Antibody substitutions against a four-helix bundle copper-binding protein

The target, a four-helix bundle copper-binding protein from Bacillales: MMFPRVHKIVQECGAMCEHMASHFLCMPDARSRIHQIQLLRDCATICETLSCYIARRSVFAKAAANLCAYICEVCGNECAKFADRESQMCSRMCLKCAQECRTFAA

The starting antibody Fv: VH: QVQLVQSGAEVKKPGASVKVSCKASGYTFTDYNINWMRQAPGQGLEWMGWISTYSGITTYADKFQGRVTFTLDTSISTAYMELSRLRSDDTAVYYCARNSEEIGAAAYWGQGTLVTVSS VL: DVVMTQSPLSLPVTLGQPASISCRSSQSLLDSEGKSLLHWYLQKPGQSPQLLIYLASNRASGVPDRFSGSGSGTDFTLKISRVEAEDVGVYYCMQNAGRTITFGQGTKLEIK

The predicted pose of the binder on its target:
Amino acid sequence: MMFPRVHKIVQECGAMCEHMASHFLCMPDARSRIHQIQLLRDCATICETLSCYIARRSVFAKAAANLCAYICEVCGNECAKFADRESQMCSRMCLKCAQECRTFAA
Amino acid sequence: QVQLVQSGAEVKKPGASVKVSCKASGYTFTDYNINWMRQAPGQGLEWMGWISTYSGITTYADKFQGRVTFTLDTSISTAYMELSRLRSDDTAVYYCARNSEEIGAAAYWGQGTLVTVSS
Amino acid sequence: DVVMTQSPLSLPVTLGQPASISCRSSQSLLDSEGKSLLHWYLQKPGQSPQLLIYLASNRASGVPDRFSGSGSGTDFTLKISRVEAEDVGVYYCMQNAGRTITFGQGTKLEIK
């Protein structure tokens, strides 16, 4: 079964965001990352939702993709502010995902 | 080969601004962040912040927030650091550096730019 | 901010003898894969800093095997098995595990 390219990208981005949110909650500097963690959770949630909508061919898939693009952009920009290599990787993944979601919704 | 070439030494008066350029070559400029550090005479290295060459998002160390601005001209693969309201204790060598691909640590450094602030 | 503390700050060493530099962080530098985001730099006289060791123990390209790094979490050591004249300079540890980047104070290595 073949899905649009964006489907895999959205799944990978969502998984990364969920992992990072869980990881940062347990870190000594979690208080400095509260905004980042909240955005990572929002990004993971919208990515999971969009993945489901693409797979079921929901009439709402393009609307969810527009929201996913916005949330991923905001999350990616916040991640870019942190020096650790995982935040930087997540930032680039989220920004790529945002771009692919916008293309899908067009 | 990755190269970062910085602009030349500058002498400034207190209260002025300085803008240091950092021209990158040997790689895709937008793939890696540019860090800025400084080193006062006889002192250690101090991180000033960085700029994402992909998104333009900046992070400034708290000490420099409000006085430093990082910008890019991606058409010529160049990053800029501008420090305003200069004081005598801003006299230092200023470095740009690119992170390494997989570790995020600054691996490739410019030659440094001496900025002297004298009354 | 994560505080990085180096010791000693001055290290006179006889040519051909071993040298050891310690770096301690105020918090754990471990990432989610268990790697320590701690790096070592050498700044030779009149030069820009150069990366020696990344992720606590990996030698950067072109770095001689007489340099080795060890440690995890908060306590790290850089060792030079046999000091050569070209090893003179200031050694810095650096972390990028938190929001910001911080350096140790530096250790000046001199031949005596």

The site centred on the target loop from Phe82 to Asp84 and its flanking helices. Light-chain CDR3 formed backbone hydrogen bonds with the loop, while light-chain CDR1 lay against target His19, His23, Arg85 and Glu86. Heavy-chain CDR1 and CDR2 covered the surface from target Asn77 to Leu95. Numbering is sequential along each chain and follows no antibody scheme. All structures and binding outcomes here were computed, and none came from an assay. Each mutant was made from the best design so far, called the parent, and compared with it.

1. Heavy-chain Ile57 to Tyr and light-chain Ser32 to Thr left predicted affinity about the same. The tyrosine kept the isoleucine's contacts with target Ala80 and Lys81 but lost Asn77. The threonine preserved the hydrogen bonds to target His19 and Glu86 and, with its extra methyl group, added packing against Phe24 and Glu86. Hydrogen bonds from heavy-chain Thr59 and light-chain Arg99 to the target backbone disappeared, so gains and losses may have cancelled. The starting design remained the parent.

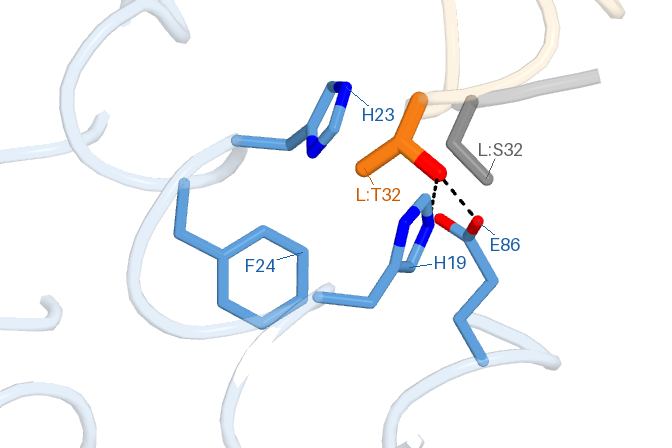
Light-chain Ser32 to Thr, with the old side chain in gray, the new one in orange, and target His19, His23, Phe24 and Glu86 in blue. Here and below, any dashes link polar atoms that lie close in one sampled model; the text goes by what most predictions agree on, which may be fewer bonds.

2. With heavy-chain Asn33 to Leu and Ile57 to Asp, computed binding went down sharply. The mutant could not be placed reliably, so only the parent's contacts offered clues. Leucine could not supply the asparagine's hydrogen bond to target Gln88, and aspartate put a charge where isoleucine had rested on target Asn77, Ala80 and Lys81. Either could have been responsible, and neither was kept.

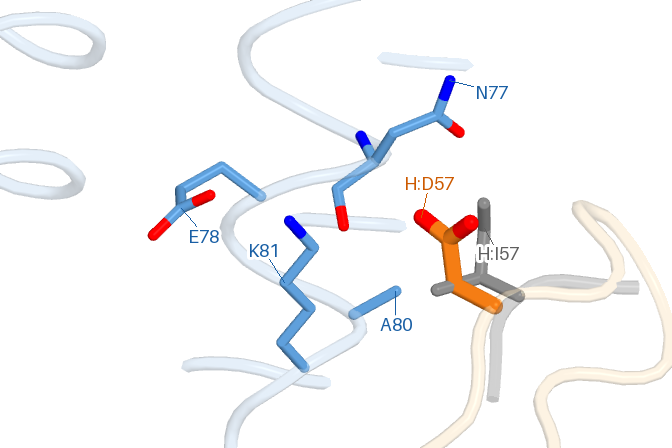
Heavy-chain Ile57 to Asp, with target Asn77, Glu78, Ala80 and Lys81.

3. The mutant carrying light-chain Glu33 to Asp and Ala97 to Ser ranked about level with the parent. The shorter acid still formed a salt bridge with target Arg85, although it now sat near the like charge of Glu86. The hydrogen bond from light-chain position 97 to target Arg33 used the antibody's backbone and survived the new side chain. A few heavy-chain CDR2 contacts lapsed without evident cost, and the parent stayed.

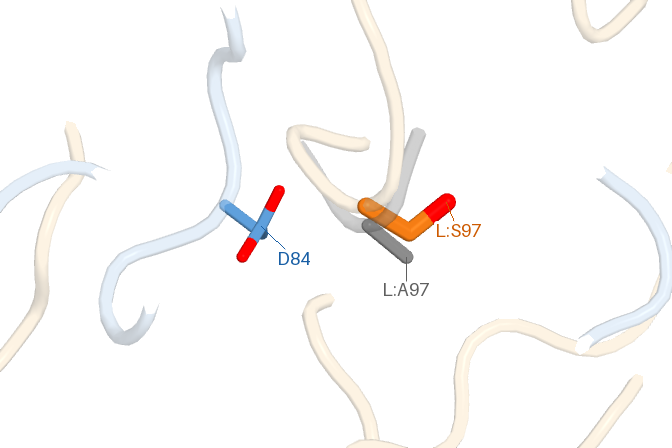
Light-chain Ala97 to Ser, with target Asp84.

4. Heavy-chain Glu101 to Phe together with light-chain Leu37 to Asp increased predicted affinity. The glutamate in CDR3 had made no lasting contact, whereas the phenylalanine lay against target Met89. The aspartate largely gave up the leucine's packing on target Asp84 and Arg85, and heavy-chain Tyr54 gained contact with target Arg92. Covering the methionine with a nonpolar side chain seemed the likelier benefit, though the substitutions were not separated. This mutant became the parent.

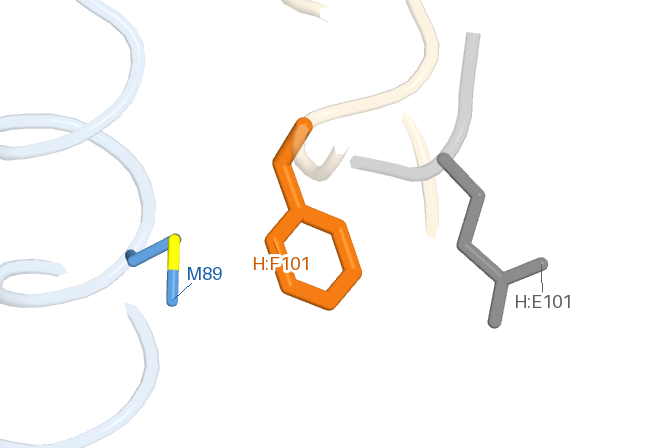
Heavy-chain Glu101 to Phe beside target Met89, with the old antibody laid onto the new pose.

5. Heavy-chain Tyr54 to Asn and light-chain Glu33 to Lys made no appreciable difference to computed binding. The asparagine only grazed target Arg92 and Leu95, where the tyrosine had packed, and the charge reversal removed the salt bridge to target Arg85. Light-chain Asn96 also lost hydrogen bonds to the target loop. The contacts did not explain why these losses cost so little. The parent was retained.

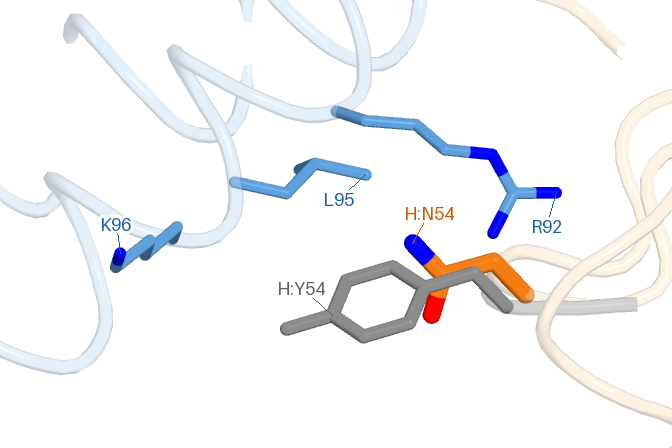
Heavy-chain Tyr54 to Asn, with target Arg92, Leu95 and Lys96.

6. Changing heavy-chain Tyr54 to Phe and Ile57 to Ser was predicted to weaken binding. Phenylalanine reproduced the tyrosine's packing against target Arg92 and Leu95, but serine scarcely reached target Asn77 and Ala80, which isoleucine had covered. That pointed to lost nonpolar bulk at heavy-chain position 57 as the more probable cause. Both substitutions were dropped.

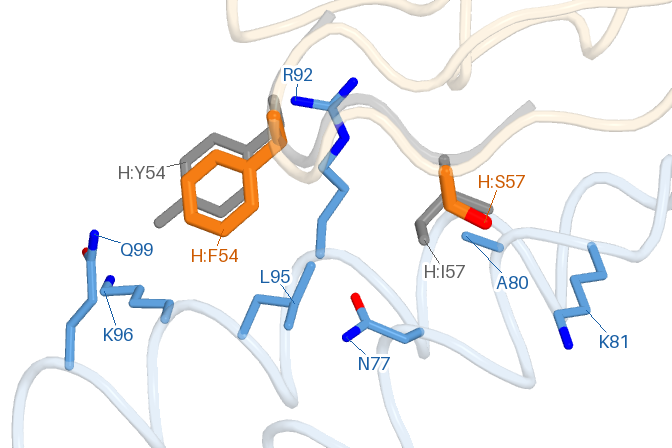
Heavy-chain Tyr54 to Phe and Ile57 to Ser, with target residues including Asn77, Ala80, Lys81, Arg92 and Leu95.

7. After light-chain Gly98 to Pro and Arg99 to Tyr, predicted affinity was far lower, and no dependable model of the complex emerged. In the parent, the glycine's backbone hydrogen-bonded to those of target Ala83 and Asp84, while the arginine paired its backbone with Ala83 and leaned on Phe82. Proline lacks an amide hydrogen and restricts backbone shape, so it plausibly disrupted this pairing, although the tyrosine may have contributed. The parent was unchanged.

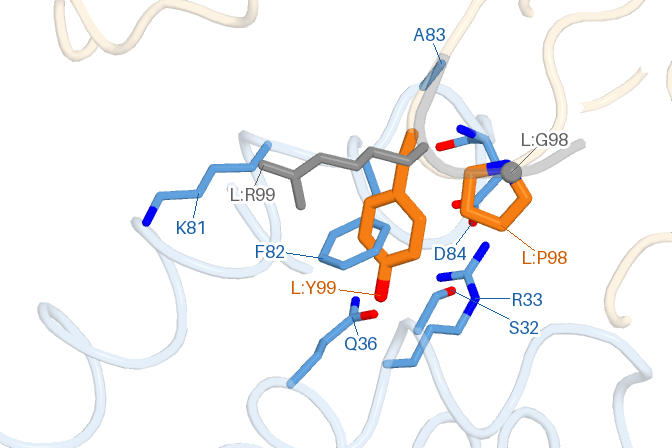
Light-chain Gly98 to Pro and Arg99 to Tyr, laid onto the parent's pose, with target residues including Arg33, Phe82, Ala83 and Asp84.

8. A mutant combining heavy-chain Ser52 to Phe, Ser55 to Arg and Asn99 to Trp with light-chain Ala56 to Val ranked higher. Both serines had been almost out of reach of the target. The phenylalanine now spanned target Ala80, Arg92 and Leu95, and the arginine formed a salt bridge with target Glu73. The tryptophan only brushed target Ala83, and light-chain position 56 had no stable contact before or after. The new packing and charge pair probably outweighed contacts lost by heavy-chain Thr30, Tyr54 and Ile57, but no substitution was tested alone. All four were carried forward.

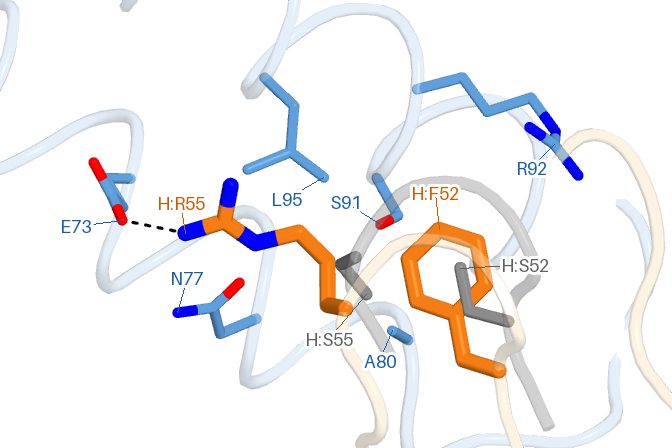
Heavy-chain Ser52 to Phe and Ser55 to Arg, with target Glu73, Asn77, Ala80, Ser91, Arg92 and Leu95.

9. Heavy-chain Trp50 to Val with light-chain Leu30 to Trp decreased predicted affinity. The heavy-chain tryptophan had lain across target Phe82, Ala83 and Gln88, whereas valine kept only a marginal contact with Ala83. The new light-chain tryptophan stayed peripheral, like the leucine, skimming target His23 and Met27. Other heavy-chain residues gained some packing, apparently too little to replace the large central ring. The mutant was set aside.

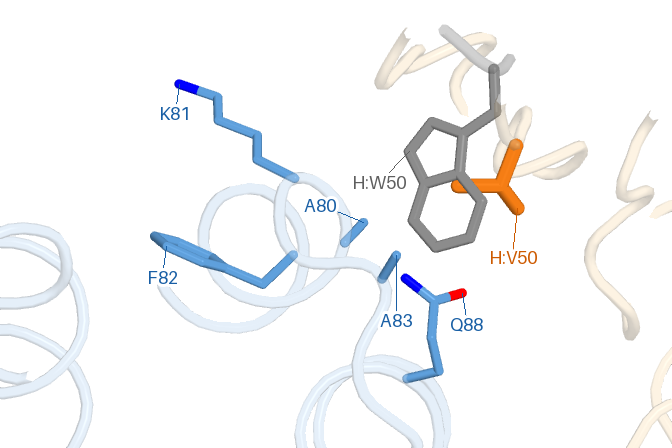
Heavy-chain Trp50 to Val, with target Ala80, Lys81, Phe82, Ala83 and Gln88.

10. With heavy-chain Trp50 to Ser and Thr59 to Tyr, computed binding went down. The serine held none of the tryptophan's contacts. The tyrosine rested on target Lys81 but gave up the threonine's hydrogen bond to that residue's backbone. Taken with the previous mutant, this suggested that heavy-chain position 50 needed its broad aromatic surface, though each test included a second substitution. The parent stood.

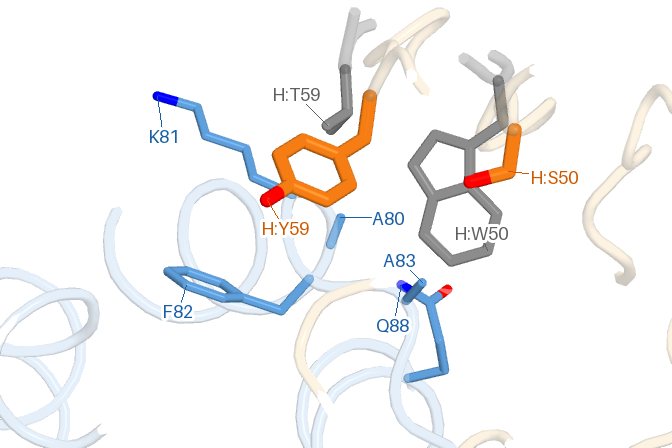
Heavy-chain Trp50 to Ser and Thr59 to Tyr, with target Ala80, Lys81, Phe82, Ala83 and Gln88.

11. Heavy-chain Phe101 to Arg, with light-chain Lys35 to Ile, Val56 to Ala and Ala60 to Leu, left the ranking essentially unchanged. In this parent the phenylalanine contacted target Gln88 and Arg92. The arginine packed against target Met89 and Arg92, presumably through its aliphatic stem, while bringing its charge close to that of Arg92. The isoleucine removed a similar like-charge approach to target Arg85, so these effects may have balanced. Light-chain positions 56 and 60 stayed clear of the target, and nothing was carried forward.

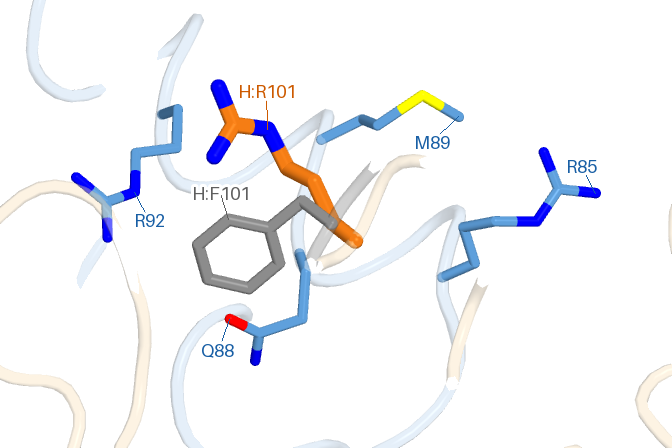
Heavy-chain Phe101 to Arg, with target Arg85, Gln88, Met89 and Arg92.

12. Heavy-chain Ile57 to Thr and light-chain Leu55 to Phe gave a lower predicted affinity. Threonine kept contact with target Lys81 but not Asn77. The phenylalanine turned a glancing contact with target Arg85 into packing, while heavy-chain Asp31 lost its backbone hydrogen bond to target Arg92. Since tyrosine at heavy-chain position 57 had also lost target Asn77 without a net penalty, reduced bulk and greater polarity seemed a better explanation than that contact alone. The parent was kept.

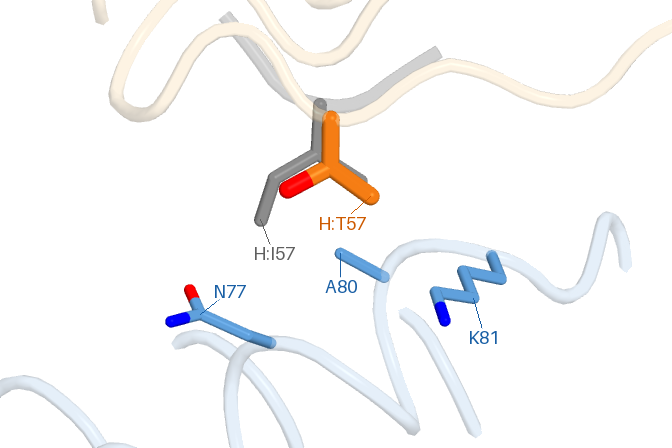
Heavy-chain Ile57 to Thr, with target Asn77, Ala80 and Lys81.

13. Heavy-chain Tyr54 to Asn plus Phe101 to Ile was predicted to strengthen binding. The isoleucine kept the packing against target Gln88 and Arg92, added Met89, and hydrogen-bonded through its backbone to target Arg85. The asparagine lost the tyrosine's contact with target Leu95, and light-chain Asp31 lost its salt bridge to target Arg85. The same asparagine had appeared in the neutral mutant 5, so a better fit of the compact, branched isoleucine was the likelier source of the gain, though unproven. This mutant became the parent.

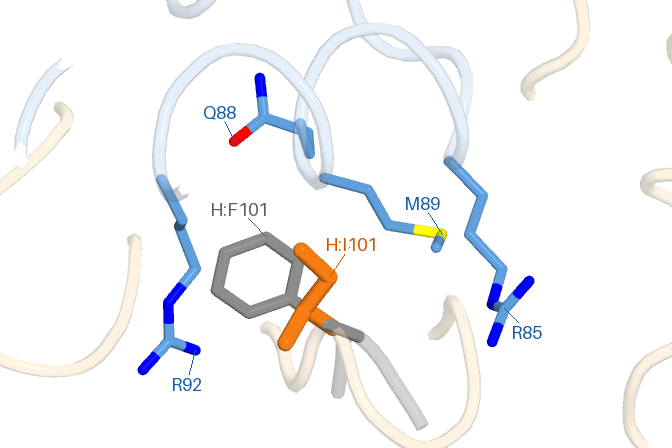
Heavy-chain Phe101 to Ile, with target Arg85, Gln88, Met89 and Arg92.

14. The mutant with heavy-chain Asn33 to Thr and light-chain Lys35 to Trp, Ala97 to Gln and Thr100 to Ala ranked far lower. The new threonine lost the asparagine's hydrogen bond to target Gln88, and light-chain Asn96 and Arg99 lost hydrogen bonds to the backbone of target Ala83. The glutamine reached target Met27, but the tryptophan hardly met Arg85 and the new alanine made no persistent contact. Both mutants that replaced heavy-chain Asn33 fell steeply, which implicated its hydrogen bond, although the loosened loop pairing could have mattered as much here. None of these substitutions was kept.

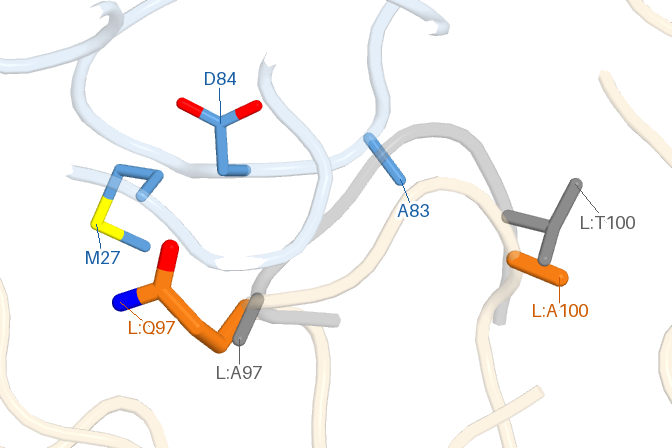
Light-chain Ala97 to Gln and Thr100 to Ala, with target Met27, Ala83 and Asp84.

15. Reverting heavy-chain Trp99 to Asn, heavy-chain Ile101 to Glu and light-chain Asp37 to Leu, along with changing light-chain Ile101 to Val, decreased predicted affinity. The glutamate lost the packing against target Gln88, Met89 and Arg92 and the backbone hydrogen bond to Arg85. The shorter valine drew back from target Ala83, and the asparagine lost the tryptophan's faint contacts. Although the leucine regained packing on target Arg85, the loss of both isoleucines probably dominated. The parent remained.

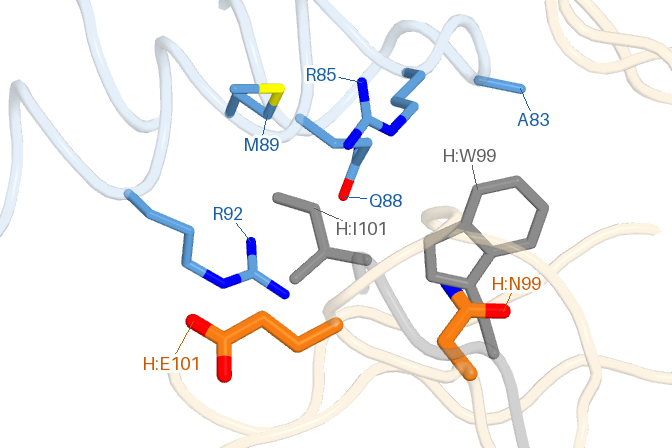
Heavy-chain Ile101 to Glu and Trp99 to Asn, with target Ala83, Arg85, Gln88, Met89 and Arg92.

The best design overall was mutant 13: VH: QVQLVQSGAEVKKPGASVKVSCKASGYTFTDYNINWMRQAPGQGLEWMGWIFTNRGITTYADKFQGRVTFTLDTSISTAYMELSRLRSDDTAVYYCARWSIEIGAAAYWGQGTLVTVSS VL: DVVMTQSPLSLPVTLGQPASISCRSSQSLLDSEGKSDLHWYLQKPGQSPQLLIYLVSNRASGVPDRFSGSGSGTDFTLKISRVEAEDVGVYYCMQNAGRTITFGQGTKLEIK

It ranked far higher than the start, and its interface was modelled with confidence. It carried heavy-chain Ser52 to Phe, Tyr54 to Asn, Ser55 to Arg, Asn99 to Trp and Glu101 to Ile, with light-chain Leu37 to Asp and Ala56 to Val.

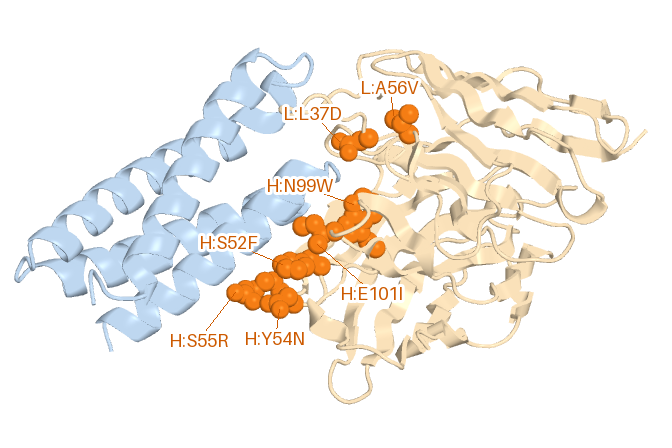
The final complex, with the target in pale blue, the antibody in pale orange, and side chains that differ from the start as orange spheres.

The predictions favored an antibody that held the target loop by its backbone and covered the neighbouring helices with nonpolar side chains. Because substitutions always came in groups, the preferences at single positions remained inferences. Light-chain Asn96, Gly98 and Arg99 supplied the pairing with target Ala83 and Asp84, supported by packing from light-chain Ile101. A small hydroxyl side chain at light-chain position 32 suited target His19 and Glu86.

On the heavy chain, the predictions favored Asn33 as a hydrogen-bond partner for target Gln88, large aromatics at positions 50 and 52, and a bulky, mostly nonpolar residue at 57. They also favored arginine at heavy-chain position 55, opposite target Glu73, and isoleucine at heavy-chain position 101, over target Gln88, Met89 and Arg92. The ring at heavy-chain position 54 and the light-chain salt bridges to target Arg85 appeared dispensable. The changes to avoid were replacing heavy-chain Asn33, shrinking heavy-chain Trp50, putting small polar or acidic residues at heavy-chain position 57, returning glutamate to heavy-chain position 101, and placing proline in the light-chain CDR3 segment that paired with the target loop.